The starting design was an 80-residue minibinder that lay against its target, a bacterial DUF985 domain-containing protein, mainly through its second and fifth helices. These structures are models, so every binding effect described here is a prediction.

Target sequence: MKNYEKIIKTLGLEPHPEGGYFKETYRSDLLISKEGLKNIYSGSRCASTFAYFILTNDQPKSFLHQLKSDEMFHLYDGGPLDVLLLYPNGDGAIQTLGKDLEKGERPQTLIPKGTWFGALLNRSASYALIGCTVSPGFEFEDFTLEVPEDLKAKYSDFSEMIESLTFKK

Starting binder: MAAEYVLREIRSARSPRELAPVALVLRRLINGDVSDEVLSFLDPEEVRRFRSVAEGMSGEELVEAFFEAFKRFYELQRSQ

In silico complex, binder last:
Amino acid sequence: MKNYEKIIKTLGLEPHPEGGYFKETYRSDLLISKEGLKNIYSGSRCASTFAYFILTNDQPKSFLHQLKSDEMFHLYDGGPLDVLLLYPNGDGAIQTLGKDLEKGERPQTLIPKGTWFGALLNRSASYALIGCTVSPGFEFEDFTLEVPEDLKAKYSDFSEMIESLTFKK
Amino acid sequence: MAAEYVLREIRSARSPRELAPVALVLRRLINGDVSDEVLSFLDPEEVRRFRSVAEGMSGEELVEAFFEAFKRFYELQRSQ
């Protein structure tokens, strides 16, 4: 039995269409009205949602996507996990979610709203178990998977990783 | 029609486990990044069935269906 199979079973994680395994574990009962959200969203949103997500060495990718809300990745076990961040202002970065602080790894990665982001499990890792916090809380209509045609041109320093993490065809 | 059949199966799935065969077959046909090992943990009859049907779908139809599977997954998570 692979070491991450026990984690998946114990936490009740379910196969995710993007790959890996996922479970939303918390959805706040505090609702913020559309007006309280400055009419940026299509309706009300709860204050926050939280999930487990696990990437494994046989499903090592989280494809590039964009979310209307802020998200934070929290490393709970395993890693490292490389997170590609393509910020709205045109800058990009790769931040390594991991425990080796001396190497610049961090166990938290902020993904500001409107960022195109994806992730790739480091080849040295068997898995990465992460927490995903989304504020205001996740609704599917806030999520976009269709990568713009010009993304590689706009973030040319990251072309190869963009190509690798783009859901295509 | 293959695309209509696949979309109906996605929309009628009652759990993430029930959804997984069609979703992962679609992902494999689109990107090729789902291994035989990953598929071997799914119901082999379901994997074979969806492979057969999805072979008749265009790339655009496959991507549309996969997006519907993504949406359905989050709906099912909310119902648990």

The binder's helix 2 ran along the target's stretch from Glu14 to Glu18 and reached Phe167. Helix 5 set aromatic side chains against the target's His16, Pro17, Phe22 and Phe140, while helix 3 touched its Asp58 and Gln59.

Carrying L24Y, the binder was predicted to bind far better than the starting design. Its Leu24, in helix 2, had only grazed the target's His16, Pro17 and Gln59. Tyrosine made no persistent contact in this model, although the binder's nearby Arg27 gained hydrogen bonds to Gln59 and the Pro17 backbone. The benefit may have been indirect, and the change was kept.

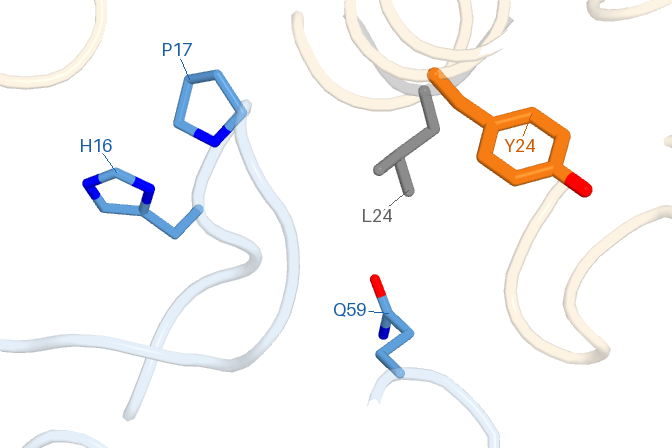
L24Y beside the target's His16, Pro17 and Gln59, with the old side chain gray, the new one orange and target residues blue. Each close-up shows one of several predicted models, with close polar atoms joined by dashes; the text goes by what most predictions agree on, which may be fewer bonds.

With V63Y/F70L, both in helix 5, the modeled complex seemed more tightly bound. Valine had touched only the target's Lys168, whereas tyrosine lay against Phe167 and Lys169 and hydrogen-bonded to the Glu146 backbone. The binder's Leu70 retained the old ring's contacts except the target's His16. Tyrosine's longer reach plausibly helped, though neither change was tested alone. Both were carried forward.

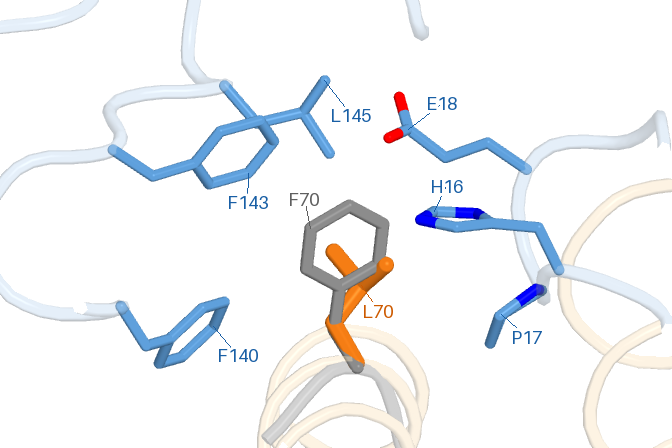
F70L among the target's His16, Pro17, Glu18, Phe140, Phe143 and Leu145.

L39A/K71E was expected to weaken the complex. Shortening the binder's Leu39, in helix 3, removed its packing against the target's Asp58 and Gln59. Glu71 still rested on the target's Phe140, but placed a negative charge near an acidic loop. Either could have contributed, and the pair was dropped.

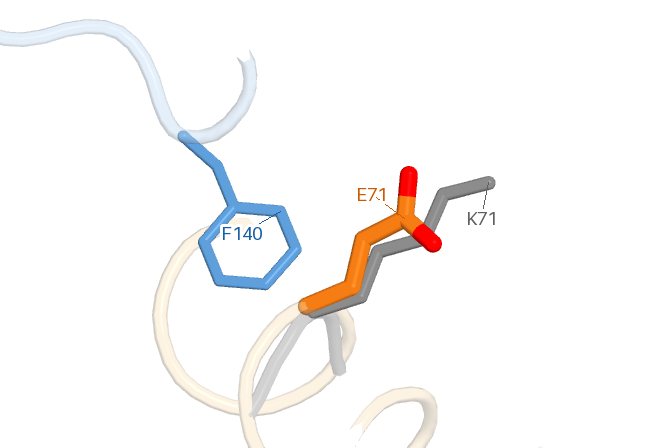
K71E next to the target's Phe140.

Through R27A/F73I, predicted affinity fell sharply. The binder's Arg27 had hydrogen-bonded to the target's Gln59 and Pro17 backbone and lain against Glu18 and Phe167; alanine reached only Pro17. In helix 5, isoleucine kept the target's Phe22 but lost His16 and Pro17. The binder shifted, probably because both helices had lost support, and neither change was kept.

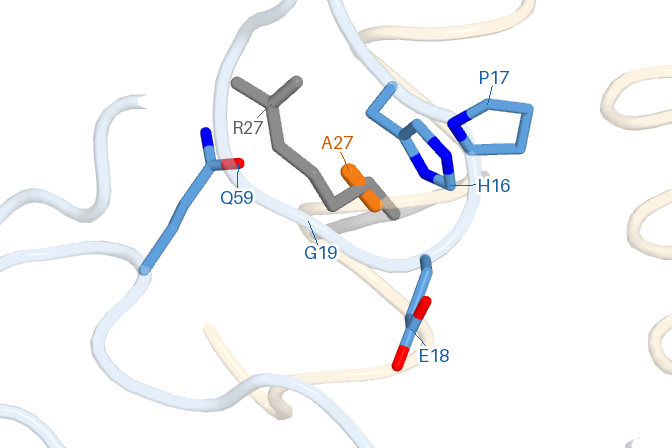
R27A, with the old binder laid onto the new pose, near the target's His16, Pro17, Glu18 and Gln59.

Carrying R17H/Y74V, the binder was about level with the best design so far in predicted binding. In helix 2, histidine gave up arginine's salt bridge to the target's Glu14. In helix 5, valine still touched the target's Phe138 and Phe140 but lost Phe22 and the hydrogen bond to His16. New contacts from the binder's Tyr24 may have compensated. The pair was not adopted.

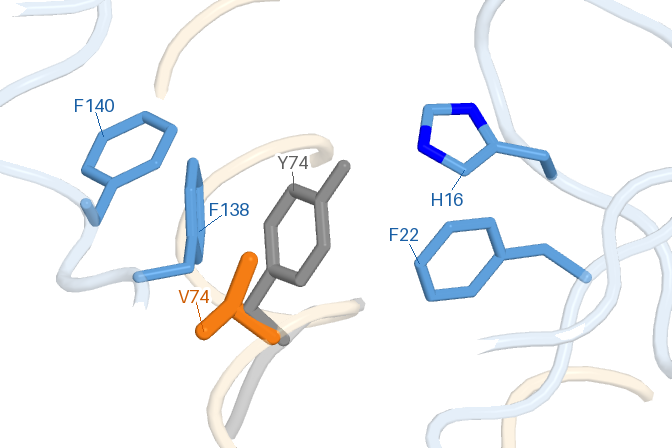
Y74V among the target's His16, Phe22, Phe138 and Phe140.

With F66Y/R78A, both in helix 5, the modeled complex seemed just as tightly bound. Tyrosine preserved ring packing on the target's Pro17, Leu145 and Phe167 and added hydrogen bonds to the backbone of Pro17 and Glu18. Alanine lost a salt bridge to the target's Glu139, but also removed a positive charge beside the target's Arg27. These effects may have canceled, and the pair was set aside.

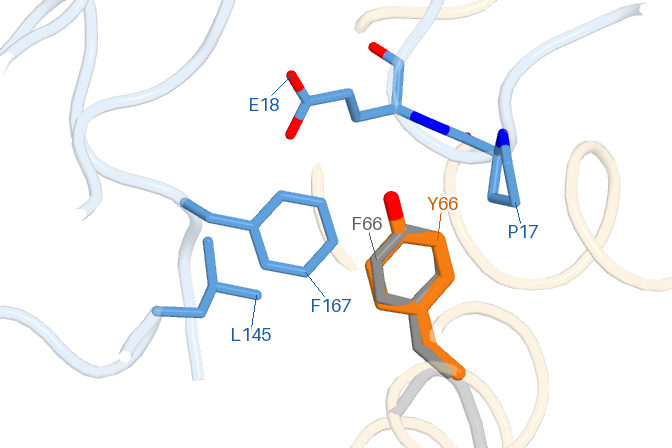
F66Y with the target's Pro17, Glu18, Leu145 and Phe167.

R51K was expected to leave binding essentially unchanged. This helix 4 position made no lasting target contact with either side chain, and the swap conserved its charge. Arginine stayed.

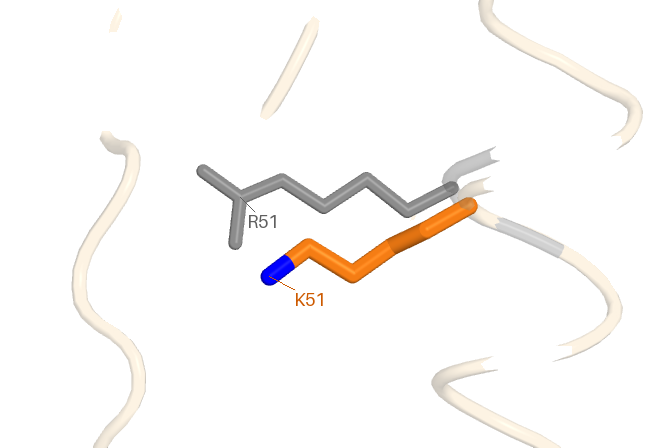
R51K, with no target residue close enough to draw.

Through A54M/F67L, predicted affinity rose. Position 54, in helix 4, stayed clear of the target, while in helix 5 leucine traded the old ring's contacts with the target's Phe140 and Phe143 for Leu145. The binder's Tyr24 now engaged the target's Pro15, His16 and Pro17, but similar contacts had appeared in variants that gained nothing, so the cause remained uncertain. Both changes joined the best design so far.

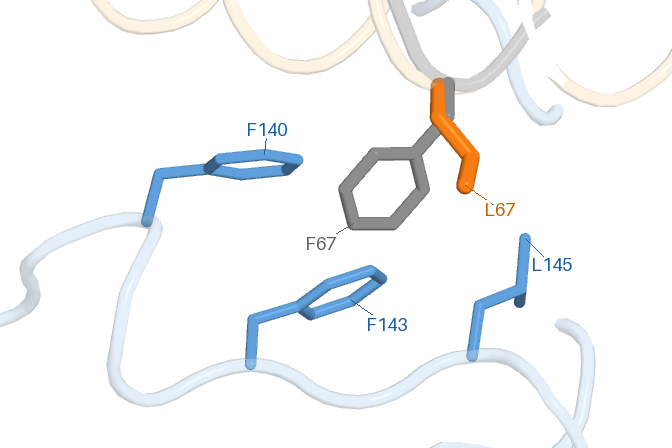
F67L near the target's Phe140, Phe143 and Leu145.

Carrying F66I, the binder was predicted to bind far more weakly. Phenylalanine had spanned the target's Pro17, Glu18, Leu145 and Phe167, whereas isoleucine touched only Phe167, and the pose moved. Since tyrosine had been tolerated, the site probably needed a ring's reach and flat face, beyond hydrophobicity alone. Phenylalanine was retained.

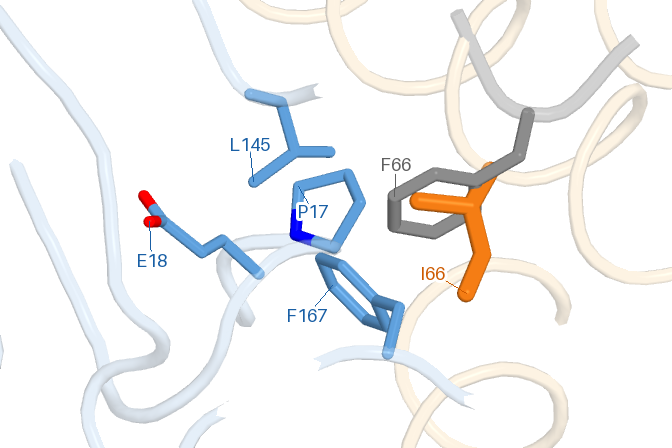
F66I with the target's Pro17, Glu18, Leu145 and Phe167.

With E37L/Y63W, the modeled complex seemed more loosely bound. Leucine in helix 3 lost the salt bridge to the target's Lys2, though it also removed a like charge near Asp58. Tryptophan kept the target's Phe167 and Lys168 but exchanged Lys169 for Leu145 and Glu146. Its wider contact evidently did not make the pair favorable, and both changes were discarded.

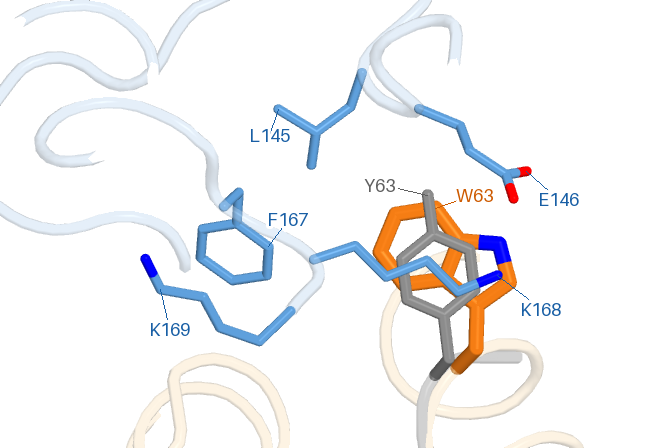
Y63W among the target's Leu145, Glu146, Phe167, Lys168 and Lys169.

Y24M was expected to weaken the complex. By now the binder's Tyr24 lay against the target's Pro15, Pro17 and Gln59, hydrogen-bonding to Gln59 and the His16 backbone. Methionine, like the original leucine, merely brushed this surface. That suggested a need for tyrosine's ring, its hydroxyl or both, and tyrosine stayed.

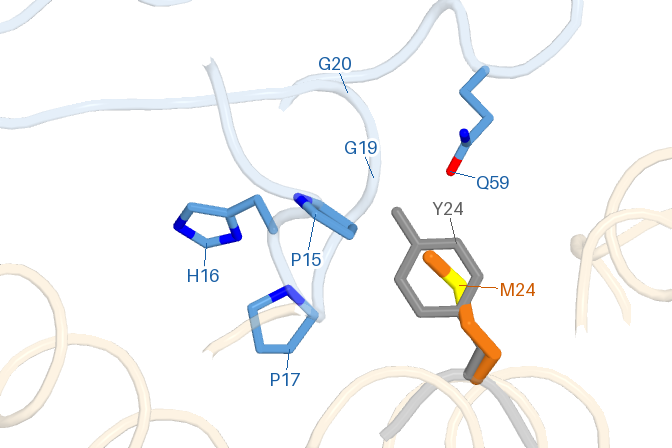
Y24M beside the target's Pro15, His16, Pro17 and Gln59.

Through R27W/R78N, predicted affinity fell steeply. Tryptophan packed against the target's Glu18, Phe63 and Phe167 and hydrogen-bonded to the Glu18 backbone, but lacked arginine's charge and its bonds to Pro17 and Gln59. The binder's Tyr24 lost contacts too. Asparagine replaced the salt bridge to the target's Glu139 with a hydrogen bond to the target's Arg27. Because alanine had been tolerated at 78, tryptophan was the likelier cause. Neither was kept.

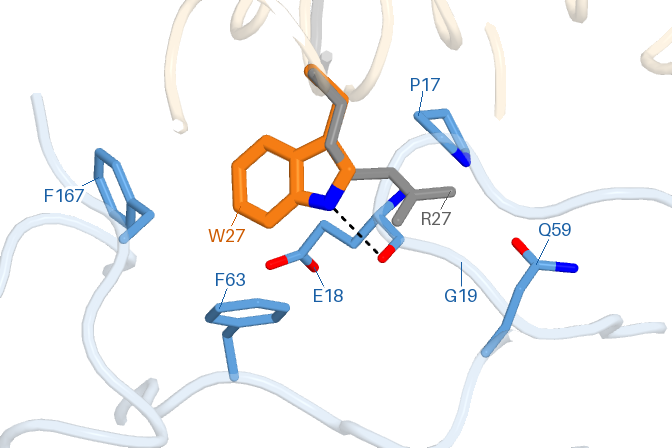
R27W near the target's Pro17, Glu18, Gln59, Phe63 and Phe167.

Carrying F41Y/L67S, the binder was impaired in predicted binding. Position 41, in helix 3, hardly met the target with either ring. Small, polar serine gave up leucine's hydrophobic contact with the target's Leu145, the more plausible source of the loss. The variant was dropped.

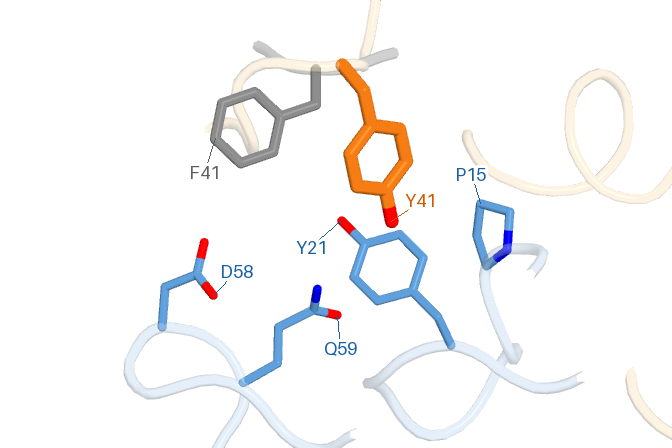
F41Y near the target's Pro15, Tyr21, Asp58 and Gln59.

With A69W/R78D, both in helix 5, the complex was predicted to be much weaker, and no reliable binding arrangement emerged. The binder's Ala69 had just skimmed the target's Pro17, so tryptophan may have crowded it. Aspartate put a negative charge where arginine had paired with the target's Glu139. Neither explanation could be checked against contacts, and the pair was discarded.

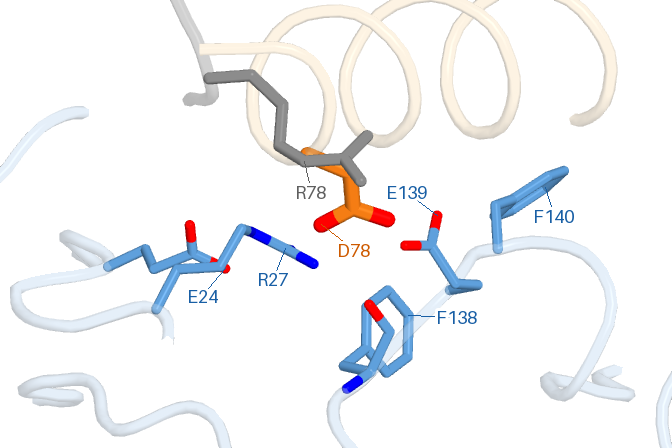
R78D, laid onto the earlier design's pose, near the target's Glu24, Arg27 and Glu139.

A69I/Y74L was expected to weaken the complex greatly. Isoleucine pressed on the target's Pro17, and the binder's Tyr24 lost its hold on that stretch. Leucine kept the target's Phe138 and Phe140 but lost His16 and Phe22. Valine had lost the same contacts in a variant that held level, which pointed tentatively to crowding at 69. Neither change was adopted.

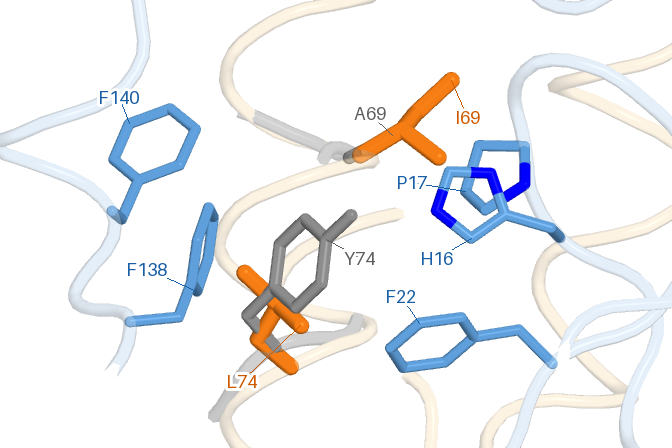
Y74L and A69I with the target's His16, Pro17, Phe22, Phe138 and Phe140.

The best design overall carried L24Y/A54M/V63Y/F67L/F70L. It had a confidently modeled interface and was predicted to bind far better than the start.

Final binder: MAAEYVLREIRSARSPRELAPVAYVLRRLINGDVSDEVLSFLDPEEVRRFRSVMEGMSGEELYEAFLEALKRFYELQRSQ

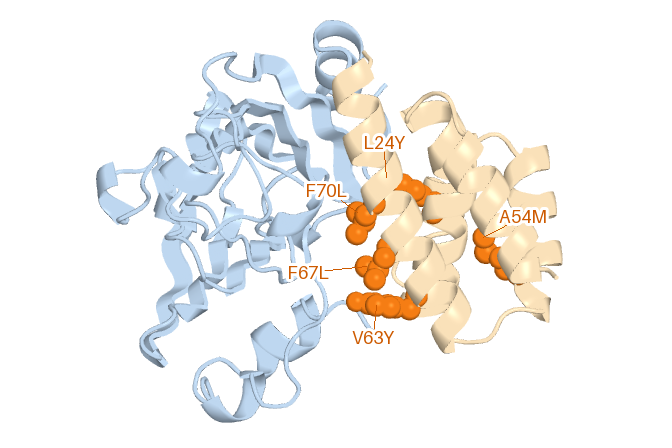
The final complex, with the target pale blue, the binder pale orange and side chains that differ from the start as orange spheres.

The predictions favored a binder that enclosed the target's Pro15 to Glu18 stretch between helices 2 and 5. The clearest preferences, supported by single changes, were tyrosine at binder position 24 and an aromatic ring at 66. Paired changes suggested keeping arginine at 27 for its hydrogen bonds, phenylalanine at 73 and a small residue at 69. They also favored tyrosine at 63, facing the target's C-terminal end, and leucines at 67 and 70 against its hydrophobic patch of Phe140, Phe143 and Leu145.

Binder positions 17, 51, 74 and 78 each accepted at least one substitution, while the evidence for keeping Glu37, Leu39 and Lys71 came only from pairs. Above all, the models argued against aliphatic residues at 24 or 66 and, less directly, against replacing the binder's Arg27, enlarging Ala69 or putting a small polar side chain at 67.